# Fitting a nanobody to the strands of a PaaI family thioesterase

A surface made of β-strands poses an awkward chemical problem when charged and nonpolar side chains lie side by side. A binder must cover the nonpolar groups without stranding charges away from water. Such a site was the subject here, on a PaaI family thioesterase from Blastococcus sp. CT_GayMR20. All structures and binding effects came from computation rather than measurement.

Target sequence: MALVRAIRDEQAEPPSGIRTLGLDRTHRWLRSVEPGRVLLDWLVDDAYLNLEGAVICSWIAALGDQALFFAASTLCADGEGTRMAQFDVRLLENITGGSVAVEARVLRRVEDRLHCECSFTVDGDLKALMIATIDVVPA

Starting nanobody: QVQLVESGGGLVQPGRSLRLSCAASGYTVSDYANAWYRQAPGKQRELVASILAMGSTWYADSVKGRFTISRDNGKNTVYLQMNSLKPEDTAVYYCNVLFTDYWGQGTQVTVSS

This is the structural model for those sequences.
């Protein structure tokens, strides 16, 4: 919780992947942080589009991976870290521009495994979804 | 054991409504993304609607505004309300837990005058 809130408030360095994804181009890109839940804003840039003007699916997966890392980290105790174990992405509609709201949520924990969901919306319209399992491991 | 049992299909006239039900056992419907697919004769199975564990919904363009996916967590059941039915909606409808091989047996919907 404290680390993720410090990143939101620009009081701690975010993971280097934030710059690679261009999330730092948006003021308050880490919009909200709650236990087991984060909301990111991602502004689409031409650098992430295929030749047909749609966001390449691997960038969607990278966004989800990062958002889920933050959501899972809010539930970790001192001395705990996280490791992505598995994810699946369903691409429902192309994303061609605008701001993508990326909402990551830990749905439940079974022992040291977190079961997670991530949604990708543009103007309230669901464009993609991701499900994942994340292991809680010693840091 | 995960089981999905569809019901509520039938023969109806164009413009009428049907509600499909998917009774689930072996898992909690609110913990997973659930979906309805359909398959018309000679066509590939297509995703019609989905509802995420967090409650967000998605619809294929061909049904948007006419179909509504929902769930009743107390009955552990997923629904597809189908309004303003068209002959093009004729298909076998399947419920599914997204990203899994858990499928129902299917229920036939036929829209014919």

Numbering is sequential along each chain and follows no antibody scheme. Each variant carried one substitution in the binder and was compared with the baseline, the best design up to that point.

## A53L

Binder A53, in CDR2, packed against target L107 and made a backbone hydrogen bond to target E117. Replacing it with leucine was expected to weaken the complex. The variant could not be placed confidently on the target, and the starting design remained the baseline. A residue whose backbone lies this close to the target may have little room for a larger side chain.

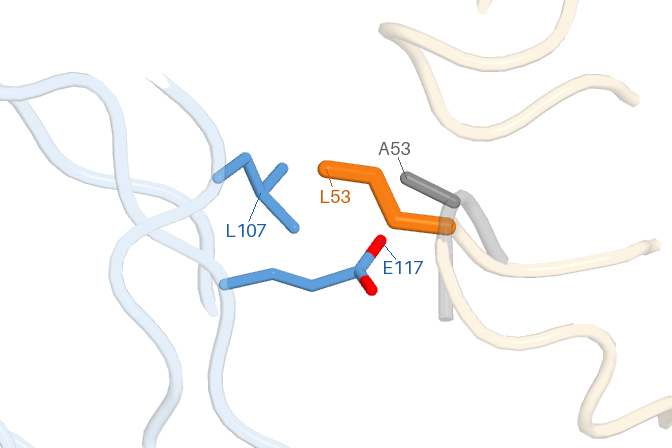
A53L laid onto the earlier design's pose, with the old side chain in gray, the new one in orange and target L107 and E117 in blue. In every panel, a dashed line is a polar contact in that particular model; the discussion ignores those that don't recur across predictions.

## D31R

In CDR1, D31 rested against target R108 and hydrogen-bonded to it through the backbone. Arginine here was predicted to be unfavorable for binding and was not kept. No reliable pose emerged, but exchanging a negative charge for a positive one beside R108 plausibly turned attraction into repulsion.

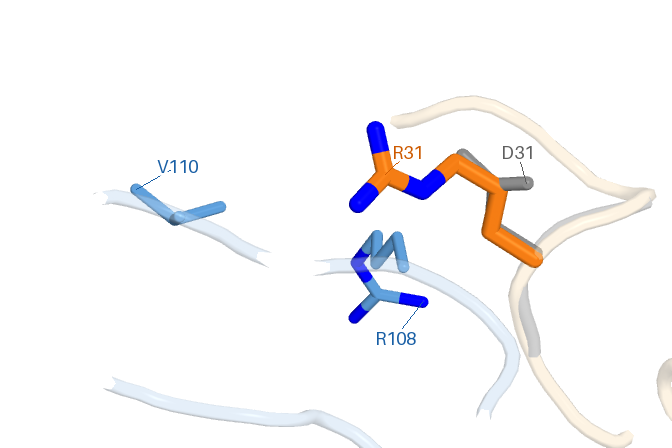
D31R laid onto the earlier design's pose, near target R108 and V110.

## F99L

The CDR3 residue F99 lay across target D88, V89, R90, L129 and I131. With leucine in its place, the nanobody was predicted to bind more loosely, so phenylalanine stayed. The variant's position on the target was uncertain. Leucine is also hydrophobic, but probably could not cover this patch as a broad, flat ring did.

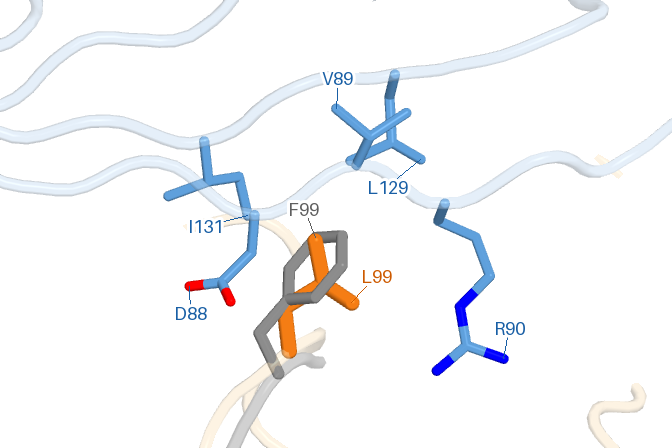
F99L with target D88, V89, R90, L129 and I131.

## L98A

Next door in CDR3, L98 packed against target L129. Shortening it to alanine reduced predicted binding, and the baseline stood. No dependable complex was obtained. A lone methyl group likely offered too little nonpolar surface to this part of the target.

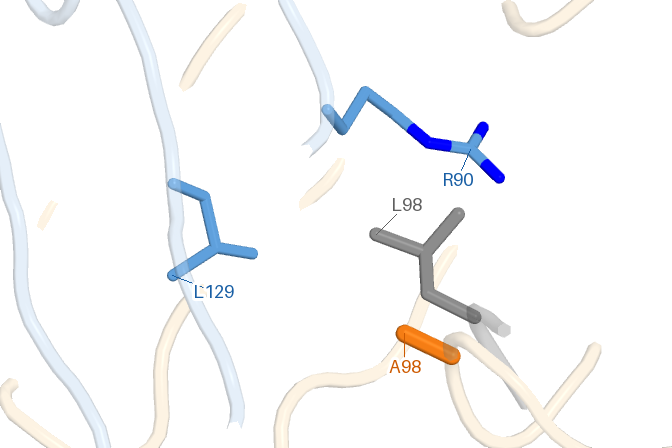
L98A beside target R90 and L129.

## A33Y

A33, in CDR1, only grazed target E117 and L129. With tyrosine there, computed binding fell below the baseline, and the substitution was dropped. The variant had no well-defined pose. The light contact of alanine may have concealed a space too narrow for an aromatic ring.

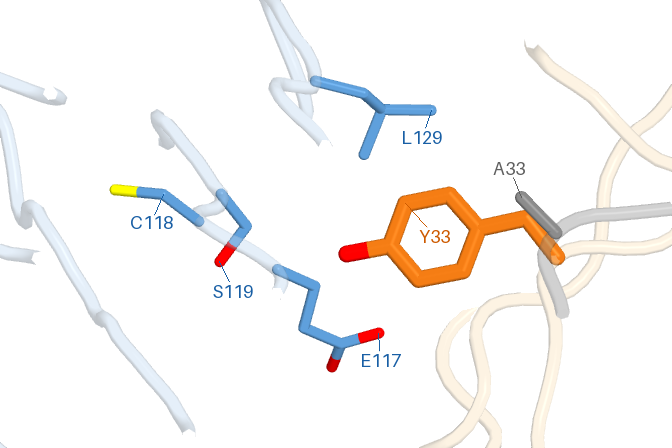
A33Y with target E117, C118, S119 and L129.

## Y32Q

Y32, also in CDR1, both packed against target R108 and hydrogen-bonded to it. On substitution with glutamine, predicted binding moved sharply upward, and Y32Q became the new baseline.

Q32 itself held no lasting contact with the target, while binder M54 gained packing against target S119. Removing the ring may have let CDR2 settle more closely onto the strands, although the contacts alone do not explain so large a gain. A residue can make attractive-looking contacts and still not be the best choice.

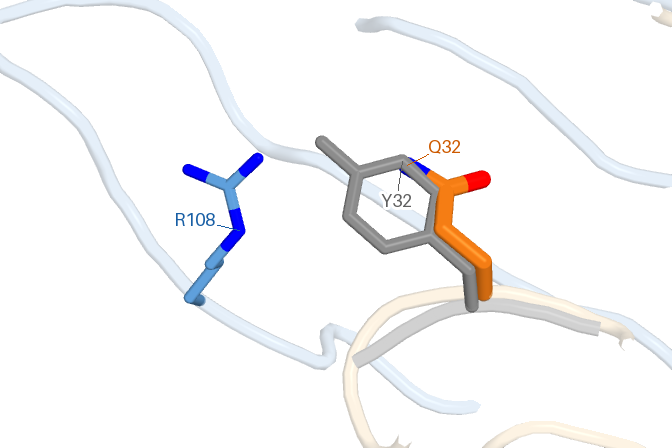
Y32Q near target R108.

## T28S

The CDR1 residue T28 had no persistent contact with the target. Serine was expected to leave the complex essentially unchanged, and the Y32Q baseline was retained. S28 was equally detached, so the lost methyl group presumably had no role at the interface.

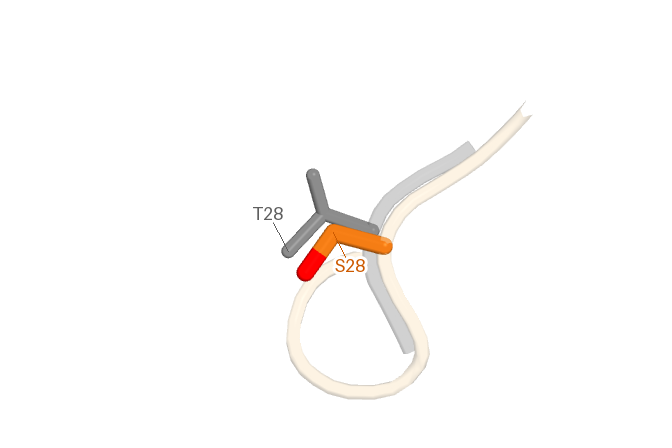
T28S, with no target residue close enough to be drawn.

## L52F

L52, in CDR2, packed against target E117, L126 and L129. Phenylalanine was predicted to be strongly unfavorable and was discarded. The variant lacked a trustworthy pose. Because it preserved hydrophobicity, the likely difficulty was shape: a rigid ring may not fit where a branched aliphatic chain did.

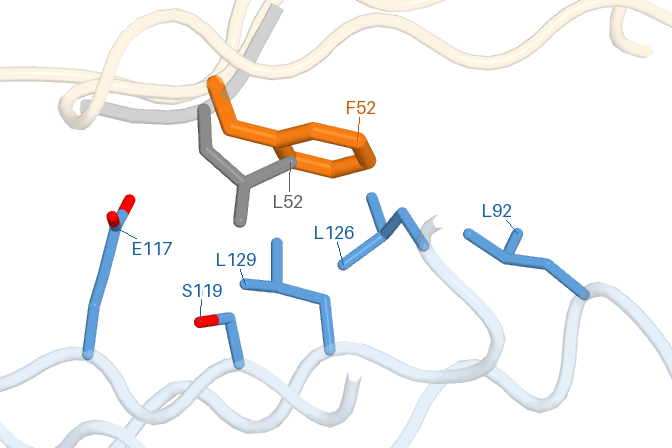
L52F among target L92, E117, S119, L126 and L129.

## L98V

In the Y32Q baseline, binder L98 only brushed target R90 and L129. With valine at this position, the nanobody was predicted to bind more tightly, and L98V joined Y32Q in the baseline.

V98 packed against target I131, and binder L52 picked up contact with target S119. Together with the earlier alanine variant, this suggested that position 98 needed some nonpolar bulk, best supplied in a compact, branched form.

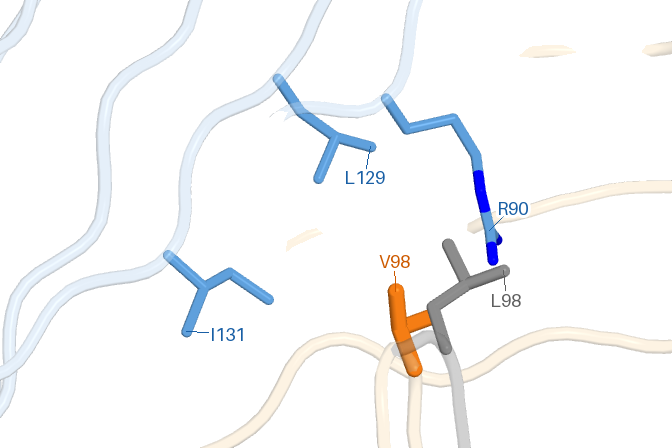
L98V with target R90, L129 and I131.

## M54S

M54, in CDR2, stretched across target E103, R105, E117, C118 and S119, and its backbone hydrogen-bonded to E117. Serine greatly reduced predicted binding and was not adopted. No confident placement was found. Serine could in principle keep the backbone bond, but was probably too short and polar to replace methionine's packing, which can include the aliphatic stems of charged residues.

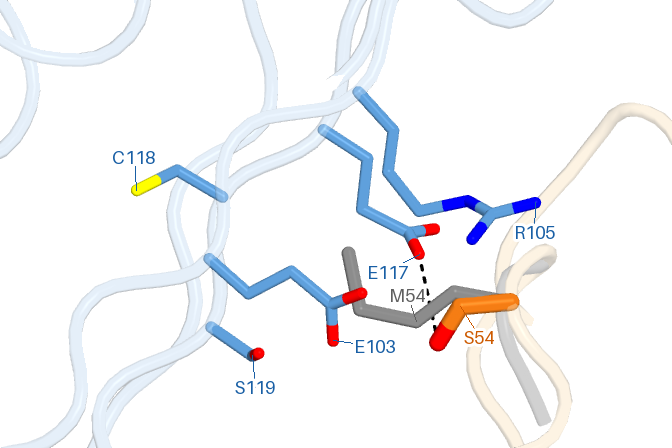
M54S with target E103, R105, E117, C118 and S119.

## T57Q

The CDR2 residue T57 made only glancing contact with target L126. With glutamine, computed binding stayed about level with the baseline, which was kept. Q57 touched L126 just as lightly, suggesting that the extra length found nothing useful to reach.

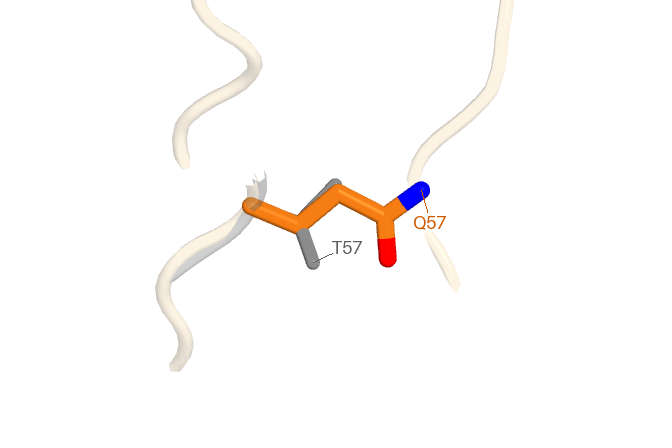
T57Q, with no target residue near enough to appear.

## S56L

S56, in CDR2, skimmed target S119 and L126. When it was replaced by leucine, predicted binding moved upward, and the baseline now carried Y32Q, L98V and S56L.

L56 packed against target L126. A small polar residue had given way to one able to cover an exposed leucine, and the added burial of nonpolar surface was the likely source of the gain.

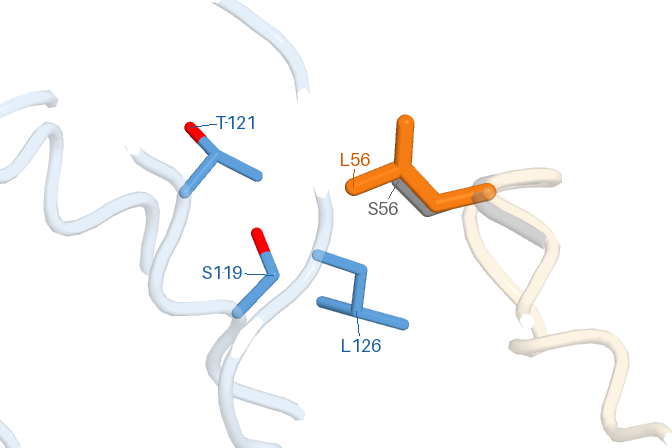
S56L beside target S119, T121 and L126.

## M54F

In this baseline, binder M54 still spanned target E103, R105, E117, C118 and S119, with its backbone bond to E117. Phenylalanine was expected to weaken the complex and was not carried forward. F54 kept the hydrogen bond but packed only against R105. The stiff ring apparently could not follow the surface as flexible methionine did, though the predicted loss was smaller than with serine.

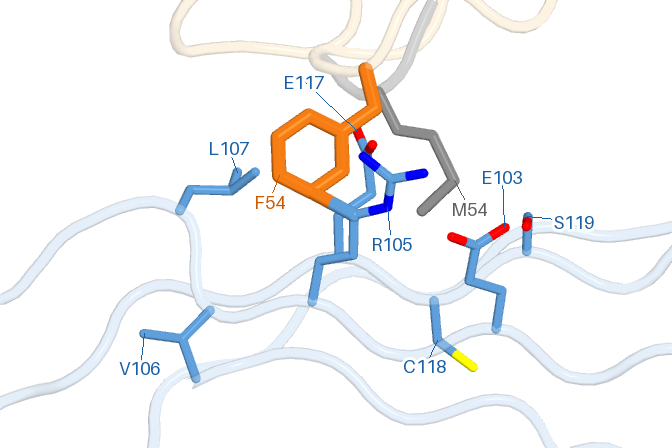
M54F with target E103, R105, V106, L107, E117, C118 and S119.

## L52D

Binder L52, still packed against target E117, L126 and L129, was next changed to aspartate. This was predicted to be highly unfavorable, and leucine remained. The variant could not be positioned reliably. A carboxylate would probably be costly here, both shielded from water by two target leucines and close to the like charge of E117.

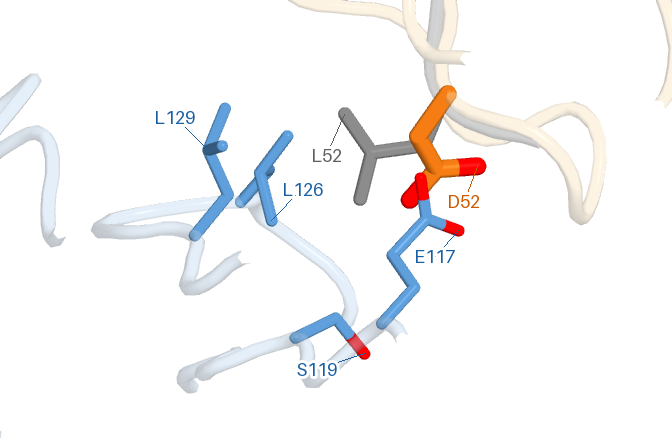
L52D laid onto the earlier design's pose, with target E117, S119, L126 and L129.

## L52H

Histidine was then placed at the same position, where leucine met target E117, L126 and L129. The nanobody was predicted to bind far more loosely, and the baseline held. Again the pose was unresolved. Histidine can pair with glutamate, but its polar ring presumably suited the target leucines poorly. All three replacements pointed to a need for both aliphatic character and leucine's shape.

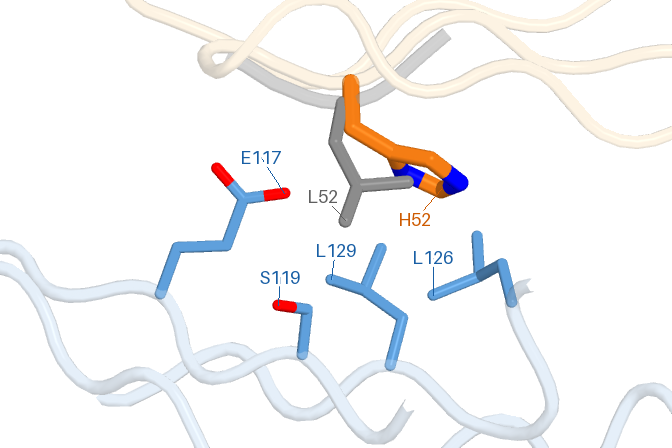
L52H with target E117, S119, L126 and L129.

## D31S

By this stage, binder D31 made only faint contact with target L107 and R108. Serine reduced predicted binding and was set aside, even though S31 formed a backbone hydrogen bond to R108. Both serine and the earlier arginine removed the negative charge, so aspartate may have helped through electrostatic attraction to R108, which does not require close packing.

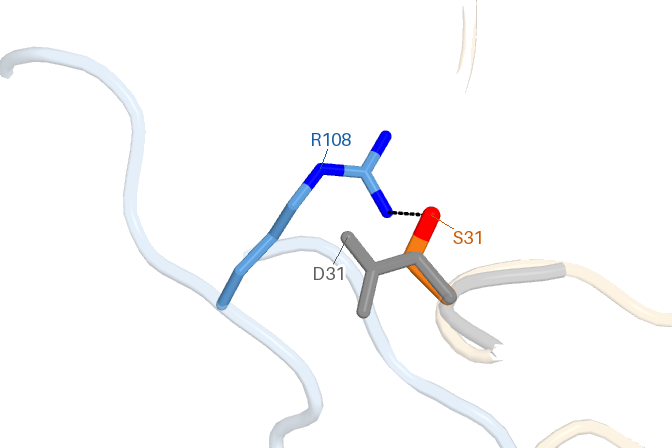
D31S near target R108.

## M54R

Arginine was substituted for binder M54, which lay over target E103, R105, E117, C118 and S119 and bonded to E117 through its backbone. Computed binding dropped far below the baseline, so methionine stayed. No credible pose was obtained. Although two target glutamates were nearby, so was R105, and partly burying a charge probably cost more than any salt bridge could repay.

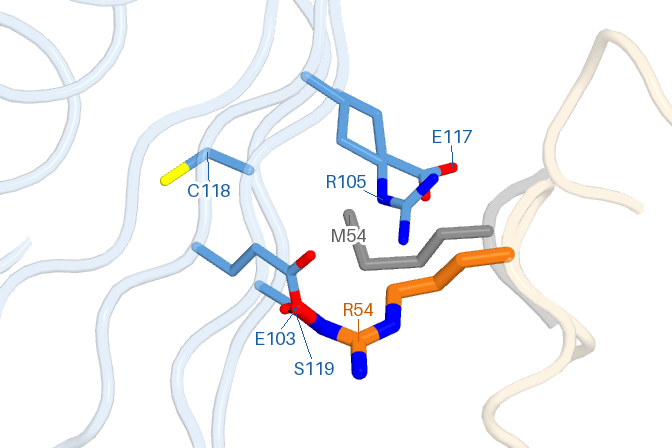
M54R with target E103, R105, E117, C118 and S119.

## T57V

Binder T57, still at the fringe of target L126, was changed to valine, a nonpolar residue of similar shape. Predicted binding showed no clear movement either way, and threonine was kept. V57 touched L126 only lightly. Unlike position 56, this position seemed poorly placed to exploit that leucine.

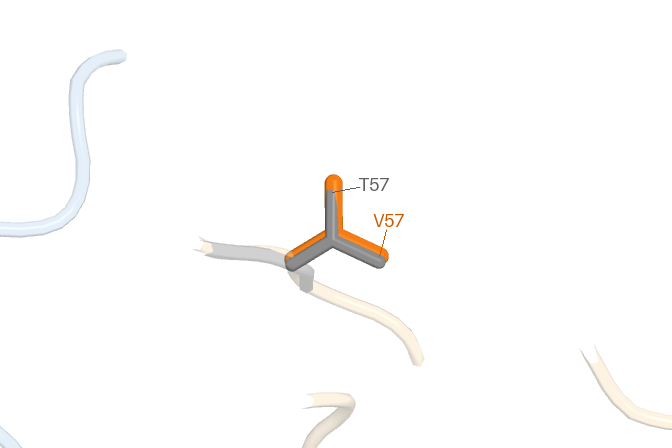
T57V, with no target residue within drawing range.

## What this target wants from a binder

The best design combined Y32Q, S56L and L98V. Its interface was modelled with confidence, and its predicted binding was far better than that of the starting nanobody.

Final nanobody: QVQLVESGGGLVQPGRSLRLSCAASGYTVSDQANAWYRQAPGKQRELVASILAMGLTWYADSVKGRFTISRDNGKNTVYLQMNSLKPEDTAVYYCNVVFTDYWGQGTQVTVSS

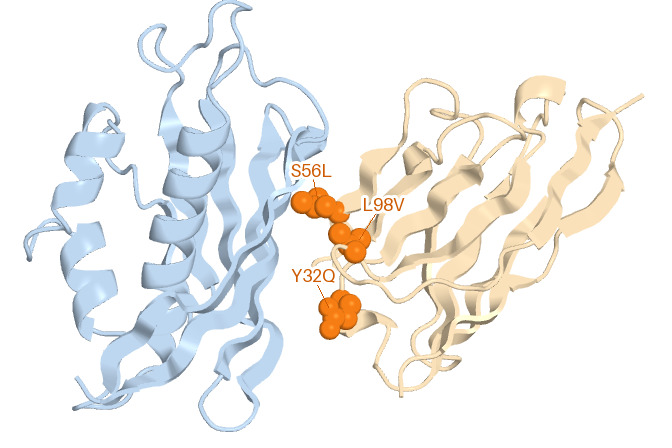
The whole final complex, with the target in pale blue, the binder in pale orange and the side chains that differ from the start as orange spheres.

The predictions favored an interface carried by closely fitted nonpolar side chains in CDR2 and CDR3. In CDR2, this meant leucine at 52 against target E117, L126 and L129, a small alanine at 53 beside target L107, flexible methionine at 54 across the target strands, and leucine at 56 on target L126. The backbones of binder A53 and M54 anchored the loop to target E117. In CDR3, compact valine at 98 met target I131, and aromatic phenylalanine at 99 covered the patch formed by target D88, V89, R90, L129 and I131.

Polar contacts completed the model: binder Y37 hydrogen-bonded to target R90, while binder W58 and K64 engaged target E93 through a hydrogen bond and a salt bridge, with W58 also resting on target L92. These positions were never varied, so their importance was untested. In CDR1, the predictions preferred aspartate at 31 and glutamine over tyrosine at 32. Positions 28 and 57 tolerated the substitutions tried.

The predictions argued against added bulk at binder positions 33 and 53, rings or polar and charged groups at 52 and 54, and trimming 98 to alanine or 99 to leucine. Despite its many charges, this site favored uncharged side chains of well-matched shape at the center of the interface.